The target is a bacterial heavy-metal-associated domain protein: MQTLELKIDGMTCGGCVNSVSRVLKAQAGVDDAQVELGRAVIRFDPAVTDAGKLRAAVEDAGYAVI

The starting antibody Fv, with its heavy (HC) and light (LC) chains each numbered sequentially: VH: EVQLVQSGAEVKKPGESLKISCKGSGYGSTNYNRGWVRQMPGKGLEWMGIIYLYSSRIRYSPSFQGQVTISADKSITTAYLQWSSLKASDTAMYYCARGALFDPNSYWGQGTLVTVSS VL: DIVMTQTPLSSPVTLGQPASISCRSSQSLVSSKGLISLSWLQQRPGQPPRLLIYDISDRASGVPDRFSGSGAGTDFTLKISRVEAEDVGVYYCMQQNPKTATFGGGTKVEIK

A model of the two together, with the target as the first chain:
């Protein structure tokens, strides 16, 4: 397991936190995602996914990843 | 307050090139996506594609892949939709928009009317 | 690709009466990963679209409570409890997943 921290811009509401959490927890290989305004900390299996895929998933959902 | 302001209406002839713009302003506007939507006269909405300003990643609808070019200049928070050679069938209103899955907020530009006639 | 089919194409309604618009998707929108959003847009004459409902039933910011969304699986409904003159326009359902979006064909609401 590895840990990734994402800085996320454009999260202006509690619903956005839930949305990002839903997106990350739906990704294959993600064990846990702790999401707060502007930030997510993700624990994942590097054999299944990677930081690039996780960044892309959040961005595909419409949130800016710094 | 987030605003999307599009470039003005265009009247063109077939075969000419065109680049229209969508500039974002307001708090956090530089950090979002820009989607493009076509509405042909009297018709419904068609999703054309999207650009993610931070990463510069682009996704096209299969129907529009190779037909248009989406690009951006993030230093001025502006996305572009571009044709190398316009056709009469490109006559439409073009909207830019930004939003996110499960987000109560969504923002739309005022639209750019493109008229292509010989 | 997920196809969105709206009915009716036109809904003439008497002021103050309810309107109901149906949207059907070619595949379940909520069955597997929960990452597909079902939204409703309103386009008043001469204006850009605006978001009314997201995530099936949640009203967007500033949307009056006479608008409500419901549904599950492949069948979704937008209701206007009491149609007002300002509700005239075309309504679109939209599915959005992480890769693409598609719209229904639109339903015109008009006052008869």
């Amino acid at each position: 397991m590895q840990t990734l921290e994402l800085k996320i811009d454009g999260m202006t509401c509690g619903g956005c936190v839930n949305s990002v959490s839903r997106v990350l927890k739906a990704q294959a290989g993600v064990d846990d995602a702790q999401v707060e305004l502007g930030r997510a900390v993700i624990r994942f299996d590097p054999a299944v996914t990677d930081a690039g895929k996780l960044r892309a998933a959040v961005e595909d959902a419409g949130y800016a990843v710094i | 307050e987030v605003q999307l302001v599009q470039s003005g209406a265009e009247v063109k002839k077939p075969g000419e090139s065109l680049k229209i713009s969508c500039k974002g302003s307001g708090y956090g506007s530089t950090n979002y996506n820009r989607g493009w939507v076509r509405q042909m006269p009297g018709k419904g909405l068609e999703w054309m594609g999207i650009i993610y300003l931070y990463s510069s990643r682009i996704r096209y609808s299969p129907s529009f892949q190779g037909q248009v070019t989406i690009s951006a200049d993030k230093s001025i928070t502006t996305a572009y939709l571009q044709w190398s050679s316009l056709k009469a069938s490109d006559t439409a209103m073009y909207y830019c928009a930004r939003g996110a899955l499960f987000d109560p907020n969504s923002y739309w530009g005022q639209g750019t009317l493109v008229t292509v006639s010989s | 690709d997920i196809v969105m089919t709206q009915t009716p194409l036109s809904s003439p309604v008497t002021l103050g009466q309810p309107a109901s618009i149906s949207c059907r998707s070619s595949q379940s929108l909520v069955s597997s990963k929960g990452l597909i959003s079902l939204s409703w847009l309103q386009q008043r004459p001469g204006q850009p679209p605006r978001l009314l409902i997201y995530d099936i039933s949640d009203r967007a910011s500033g949307v009056p409570d006479r608008f409500s969304g419901s549904g599950a699986g492949t069948d979704f409904t937008l209701k206007i409890s009491r149609v007002e003159a300002e509700d005239v326009g075309v309504y679109y359902c939209m599915q959005q997943n992480p890769k693409t979006a598609t719209f229904g064909g639109g339903t015109k609401v008009e006052i008869k």

All structures and outcomes here are computed rather than measured, and real binding may differ.

Does HC Gly28Arg strengthen the antibody's hold on the target?

Prediction: No, binding is expected to stay roughly where it was. Neither glycine nor arginine at this CDR-H1 position keeps a steady contact. Additions elsewhere, including a hydrogen bond from HC Arg98 to the backbone of target Gly62, bring no net benefit. The starting design remains the template, the best so far, on which the next variant is built.

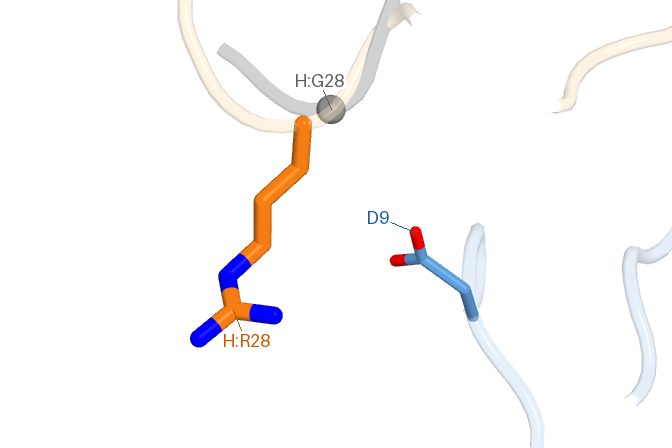
HC Gly28Arg near target Asp9, with the old side chain gray, the new one orange and the target blue. The close-ups each come from a single predicted structure, whose polar contacts are dashed; the text follows the consensus of the predictions, so the two can differ.

Is the version with HC Gly28Arg, Asn31Gly, Tyr54Met and Gly99Leu a better binder than the template?

Prediction: Yes, it is modelled as the better binder. HC Arg28 now forms a salt bridge with target Asp9, while HC 31 gives up its hydrogen bond and packing there. In CDR-H2, Met54 rests on target Ala64, whereas tyrosine lay against Val65 and Ile66. In CDR-H3, Leu99 only grazes target Ala61 and Gly62, and HC Arg98 replaces HC Asn33 in bonding to the Gly62 backbone. No single substitution can take the credit, and all four enter the template.

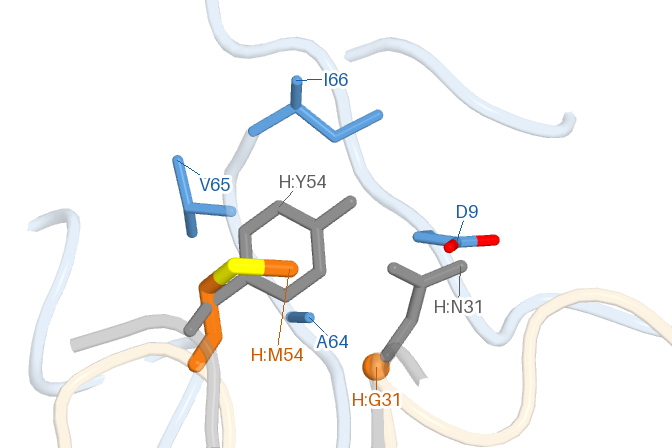
HC Tyr54Met and Asn31Gly with target Asp9, Ala64, Val65 and Ile66.

Is the LC Pro98Ser variant going to bind the target worse?

Prediction: No, about equally. Either residue in this part of CDR-L3 just brushes target Asp60, suggesting that the rigid proline ring is dispensable here. The template keeps proline.

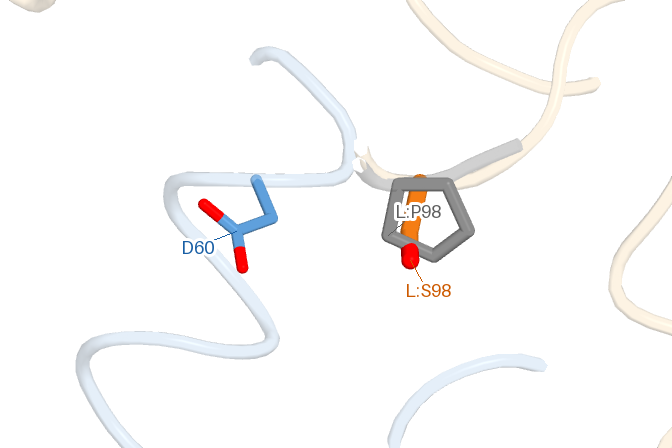
LC Pro98Ser beside target Asp60.

Do HC Arg28Ser and Met54Tyr together tighten the hold?

Prediction: No, computed binding hardly moves. HC 28 loses its salt bridge to target Asp9, while the larger HC Tyr54 extends its packing from target Ala64 to Val65 and Ile66. The two effects may cancel, or both may be small. The template stands.

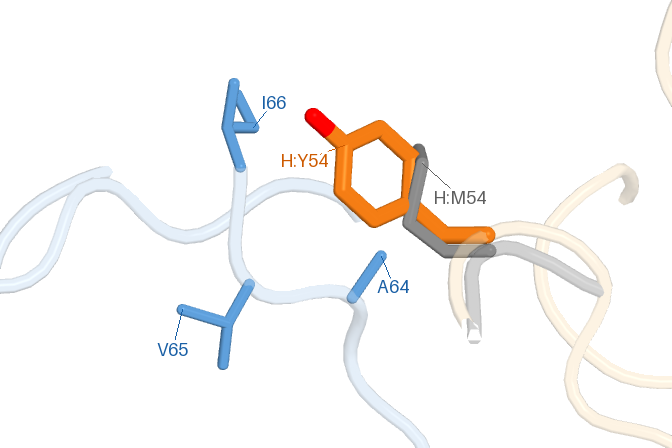
HC Met54Tyr with target Ala64, Val65 and Ile66.

Does LC Leu35Val make a better binder than the template?

Prediction: No, they are on par. This CDR-L1 leucine sits against Val23 and Ala26 on a target helix, which the shorter valine scarcely reaches. Loosening that hydrophobic contact appears to cost little, but leucine stays.

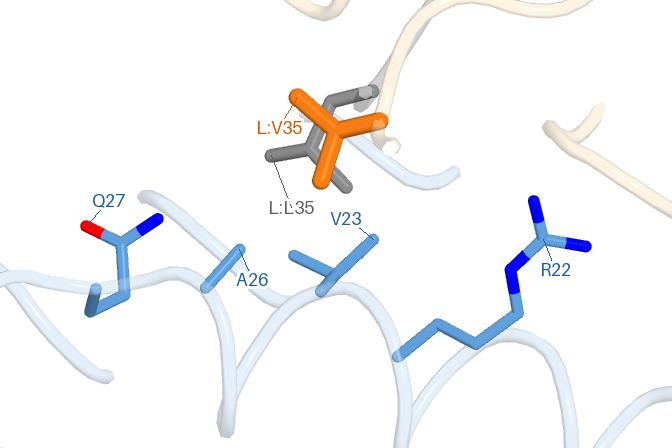
LC Leu35Val facing target Arg22, Val23, Ala26 and Gln27.

Will the variant with HC Tyr52Lys and Tyr107Leu bind worse?

Prediction: Yes, worse. Tyr52 in CDR-H2 lies against target Glu59 and Asp60. Lysine still leans on Glu59 and forms a salt bridge with Asp60, while HC 107 in CDR-H3 loses only a glancing contact with target Thr12. A charge pair may be a poor trade for a broad aromatic ring, although the paired substitution leaves the cause uncertain. Neither is kept.

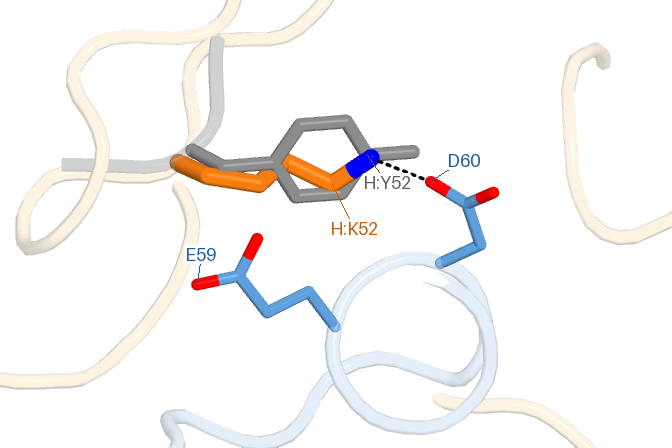
HC Tyr52Lys with target Glu59 and Asp60.

Do HC Arg28Gly, Gly31Ala, Tyr52Asn and Asn105Gly strengthen binding?

Prediction: No, modelled binding gets weaker. HC Asn52 bonds to the backbone of target Tyr63 but gives up the packing on Glu59 and Asp60, and HC Ser55 loses a hydrogen bond to Glu59. HC Ala31 settles against target Asp9 and Ala64, while the HC 28 salt bridge and the faint contacts of HC 105 disappear. The missing ring is again a plausible cause, one of several. The template is unchanged.

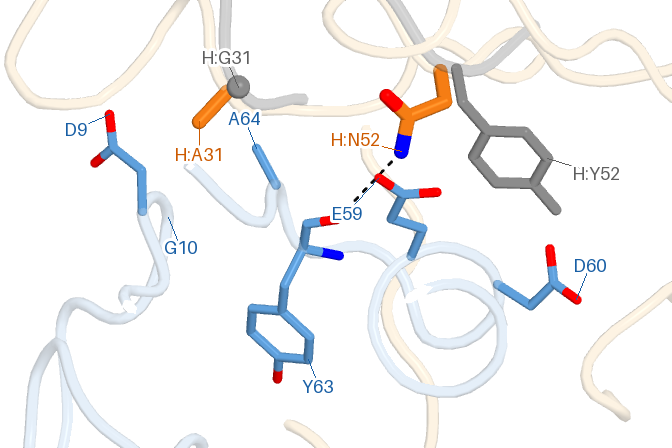
HC Gly31Ala and Tyr52Asn with target Asp9, Glu59, Asp60, Tyr63 and Ala64.

Is the version with HC Tyr52Lys and Phe102His a better binder than the template?

Prediction: No, it is expected to be a far poorer one. In the template, Phe102 of CDR-H3 lies on target Ser19 and Arg22. The variant cannot be placed reliably on the target, so its contacts cannot be read. Since HC Lys52 does less harm in its earlier pairing, swapping phenylalanine for the smaller, more polar histidine probably adds to the damage. Both substitutions are dropped.

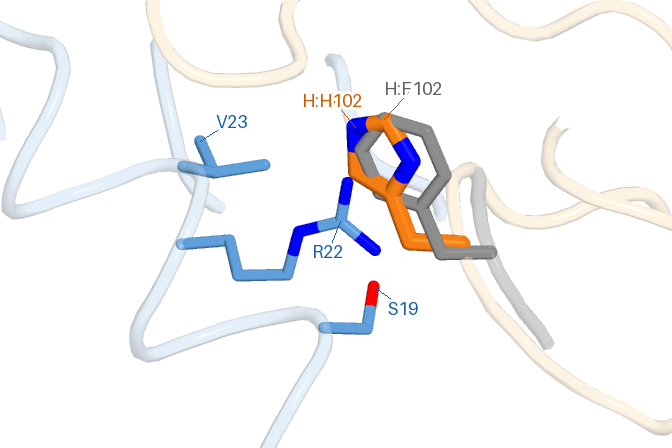
HC Phe102His with target Ser19, Arg22 and Val23.

Is HC Arg28Gly on its own going to make binding worse?

Prediction: No, the two should bind about equally. Glycine surrenders the salt bridge and packing with target Asp9, so this isolated change suggests that they contribute little. Charge pairs often repay little more than the cost of shedding their water. Arginine remains in the template.

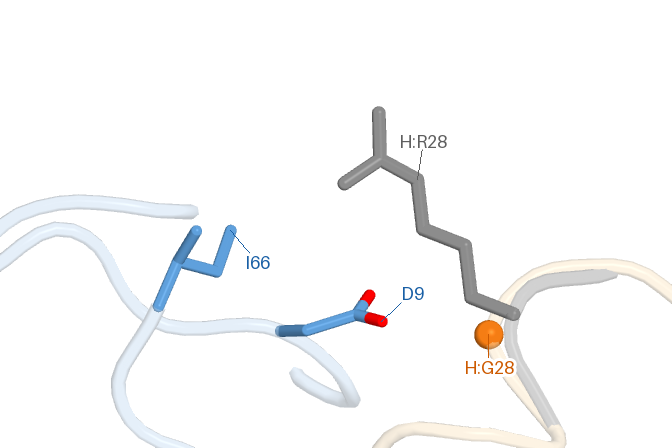
HC Arg28Gly near target Asp9 and Ile66.

Do HC Tyr52Arg and Leu101Phe give a firmer grip?

Prediction: No, the computed grip weakens. In CDR-H3, Phe101 preserves leucine's packing on target Ala61 and its backbone hydrogen bonds to Ser19 and Ala61. HC Arg52 gains a salt bridge to target Asp60, but HC Arg59 loses its own. The new positive charge may simply compete for an acid that already has partners. Neither substitution is carried forward.

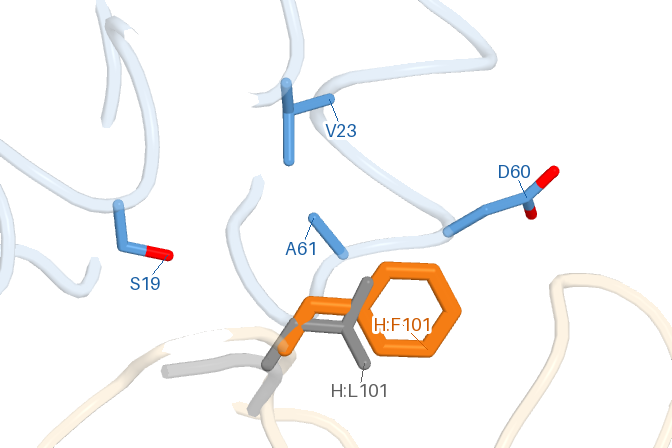
HC Leu101Phe with target Ser19, Val23, Asp60 and Ala61.

Does combining HC Tyr32Phe, Tyr52Arg, Ala100Gly and Leu101Phe give a better binder?

Prediction: No, a poorer one. HC Phe32 still meets target Gly10, and HC Arg52 again pairs with target Asp60. CDR-H3, however, loosens: its position 100 leaves target Tyr63, its Phe101 loses the backbone bond to target Ala61, and its Pro104 comes off target Cys13. Glycine's flexibility could contribute, alongside the loss of HC Tyr52. The template stays as it is.

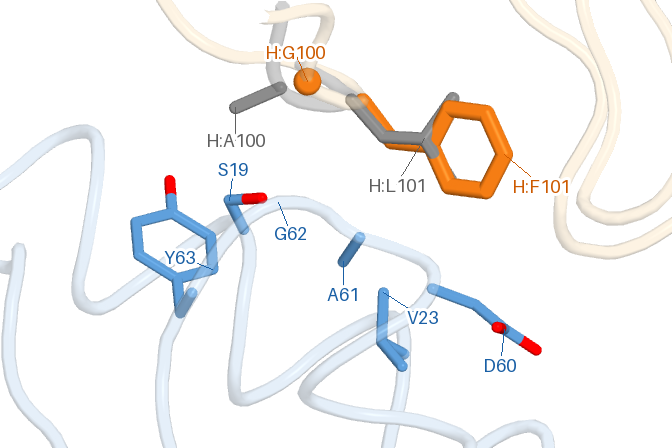
HC Leu101Phe and Ala100Gly with target Ser19, Ala61, Gly62 and Tyr63.

Is the variant with HC Arg28His and Tyr32Leu going to bind worse?

Prediction: No, better. HC His28 replaces the salt bridge with a hydrogen bond to target Asp9 and lies against Asp9 and Gly10. HC Leu32 only skims target Gly10 and Gly62, where tyrosine rested on Gly10, and HC Ala100 loses its packing on target Tyr63. These contacts do not clearly explain the gain. Both CDR-H1 substitutions join the template.

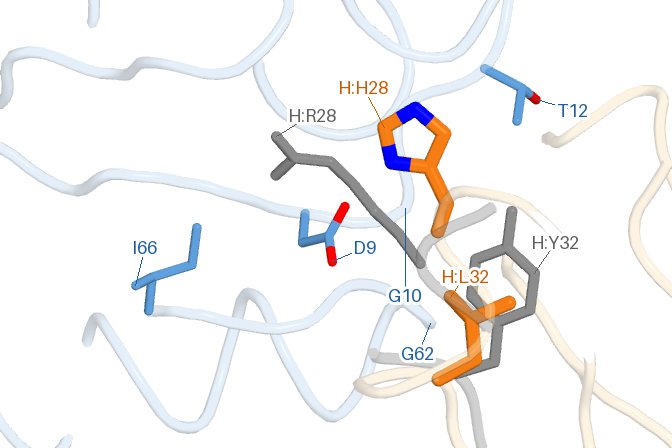
HC Arg28His and Tyr32Leu with target Asp9, Gly10 and Gly62.

Do HC Gly31Ile, Ser55Ile, Phe102Gln and Tyr107Thr strengthen the hold?

Prediction: No, binding is expected to get much weaker. No dependable arrangement of the complex emerges, so we can reason only from what is removed. HC 31 and 107 make marginal contacts in the template, but HC Ser55 hydrogen-bonds to target Glu59, and HC Phe102 covers target Ser19 and Arg22. The lost hydroxyl and ring are the likelier causes, especially as the other Phe102 replacement also accompanies a steep fall. None of the four is kept.

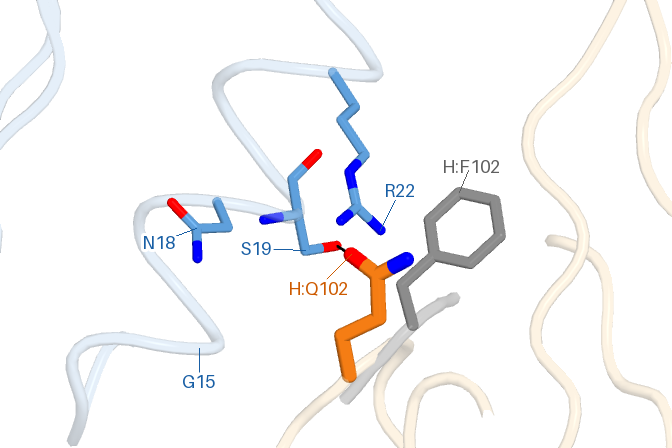
HC Phe102Gln with target Gly15, Asn18, Ser19 and Arg22.

Is the version with HC His28Ser, Gly31Asn, Asn33Gln and Met54Tyr better than the template?

Prediction: No, it is modelled as a poorer binder. HC Gln33 gains packing on target Gly62, and HC Tyr54 on target Val65, but HC 28 and 31 hold no lasting contact. Hydrogen bonds also vanish from HC Arg98, HC Asn105 and the HC Ser55 backbone to target Gly10, Thr12 and Glu59, respectively. These scattered losses seem to outweigh the added packing, and the template stands.

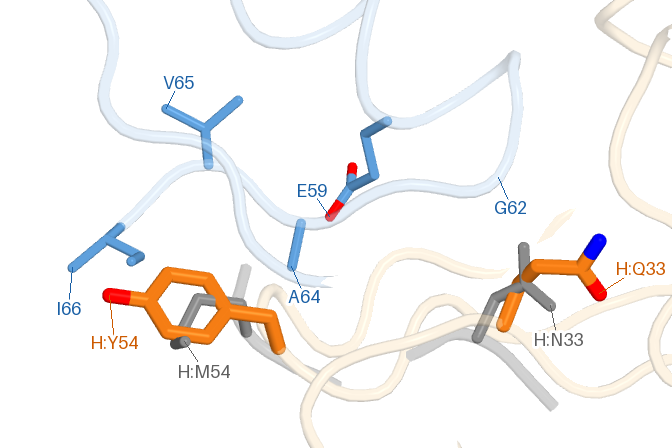
HC Met54Tyr and Asn33Gln with target Glu59, Gly62, Ala64 and Val65.

Will the variant with HC Gly31Tyr and Tyr52Asn bind worse?

Prediction: Yes, worse. HC Tyr31 spreads across target Asp9, Ala64 and Ile66, and HC Asn52 bonds to the backbone of target Glu59 and Tyr63. Gone, however, are the old ring's packing on Glu59 and Asp60, its hydrogen bond to Asp60, and the bonds from HC Ser55 to Glu59. New contacts apparently cannot make up for disturbing this acidic patch. The variant is set aside.

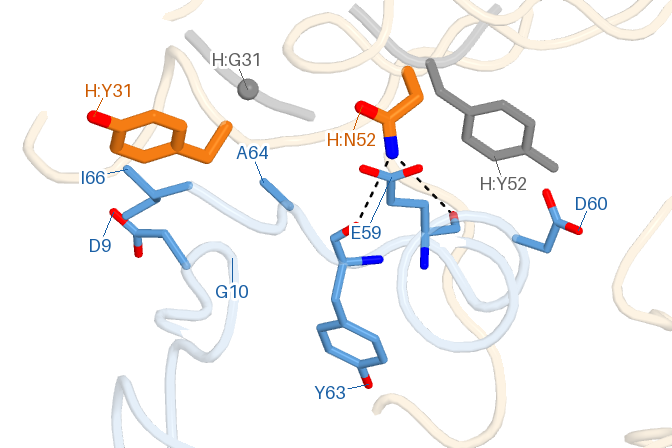
HC Tyr52Asn and Gly31Tyr with target Asp9, Glu59, Asp60, Tyr63, Ala64 and Ile66.

Does LC Leu35Phe strengthen binding?

Prediction: No, computed binding gets weaker. Phenylalanine keeps the contact with target Ala26 but loses Val23. Because valine loosens both without penalty, the trouble is more likely an awkward fit of the bulky ring than the missing contact alone. Leucine is retained.

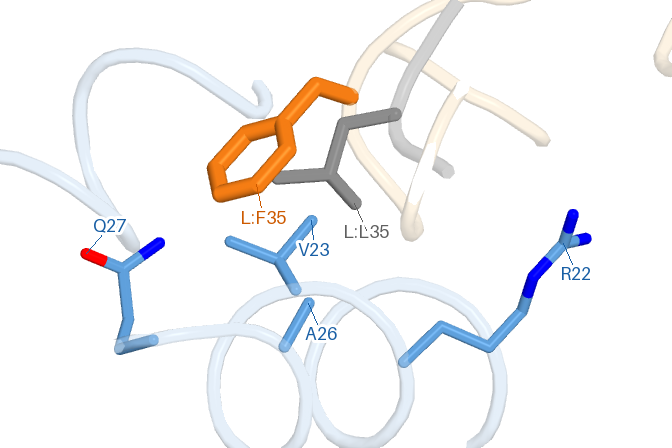
LC Leu35Phe facing target Arg22, Val23, Ala26 and Gln27.

Is the HC Gly31Asn version a better binder than the template?

Prediction: Yes, it is expected to be the better binder. Asparagine itself merely grazes target Ala64, so the benefit looks indirect. Its neighbor HC Leu32 now settles onto target Gly10 and Tyr63, and HC Arg57 onto target Ala56, although HC His28 and Arg98 lose hydrogen bonds to target Asp9 and Gly10, respectively. Replacing glycine may steady the loop, but context seems to matter: an earlier improved variant removes this asparagine, and a poorer one restores it. HC Asn31 enters the template.

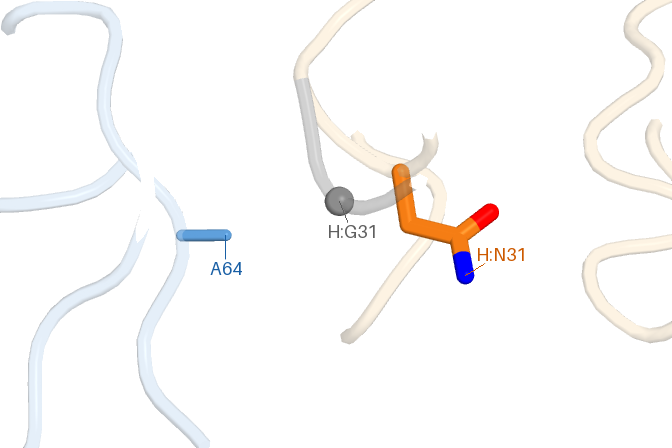
HC Gly31Asn beside target Ala64.

Is the variant with HC His28Ser and Leu32Tyr going to bind worse?

Prediction: Yes, far worse. HC Leu32 nestles among target Gly10, Tyr63 and Ala64, whereas tyrosine keeps only Gly10. HC Tyr52 loses its hydrogen bond to target Asp60 and HC Asp103 its packing on Tyr63, despite gains at HC Ala100 and Leu101. Since HC His28 has only slight contact to lose, position 32 is the likelier cause, though it is not isolated. Neither substitution is kept.

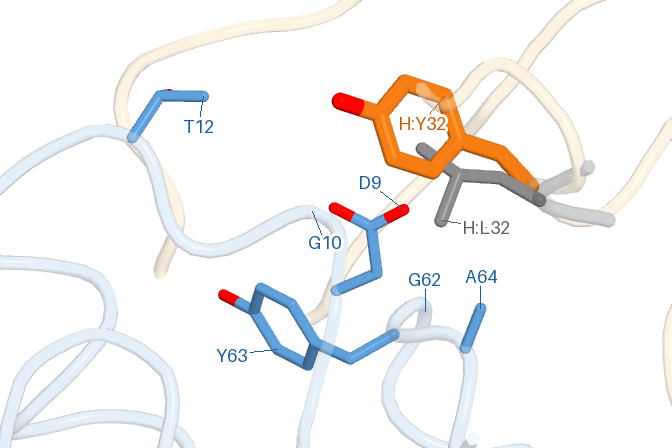
HC Leu32Tyr with target Gly10, Gly62, Tyr63 and Ala64.

The best design overall differs from the start by HC Gly28His, Tyr32Leu, Tyr54Met and Gly99Leu. Its interface is modelled with confidence, and it is predicted to bind far better than the start: VH: EVQLVQSGAEVKKPGESLKISCKGSGYHSTNLNRGWVRQMPGKGLEWMGIIYLMSSRIRYSPSFQGQVTISADKSITTAYLQWSSLKASDTAMYYCARLALFDPNSYWGQGTLVTVSS VL: DIVMTQTPLSSPVTLGQPASISCRSSQSLVSSKGLISLSWLQQRPGQPPRLLIYDISDRASGVPDRFSGSGAGTDFTLKISRVEAEDVGVYYCMQQNPKTATFGGGTKVEIK

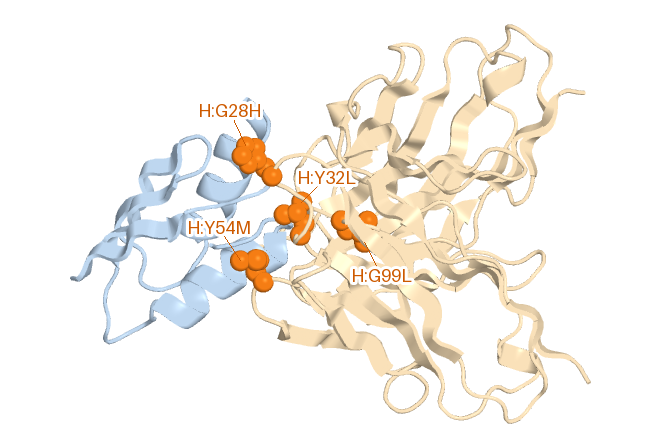
The whole final complex, with the target pale blue, the antibody pale orange and the side chains that differ from the start as orange spheres.

What, then, does this target want from a binder? At its acidic Glu59 and Asp60, the predictions favor a tyrosine at HC 52, supported by hydrogen bonds from HC Ser55 and salt bridges from HC Arg57 and Arg59. Along the target helix bearing Ser19, Arg22 and Val23, they favor the nonpolar ring of HC Phe102 and a modest aliphatic residue, leucine or valine, at LC 35, with LC Asp55 pairing with Arg22. HC Leu101 holds target Ala61 through packing and a backbone hydrogen bond.

Near target Gly10, Tyr63 and Ala64, the favored arrangement is HC Leu32 accompanied by His28 and Asn31. There appears to be more freedom at LC 98 and perhaps HC 54, and a salt bridge to target Asp9 earns little.

The predictions argue against phenylalanine at LC 35 and against combining HC Ser28 with Tyr32 in the final loop. They also disfavor polar replacements for HC Phe102, and lysine, arginine or asparagine at HC 52, although these are seen only alongside other substitutions. Even beside the target's acids, they favor keeping a well-seated ring over adding another positive charge.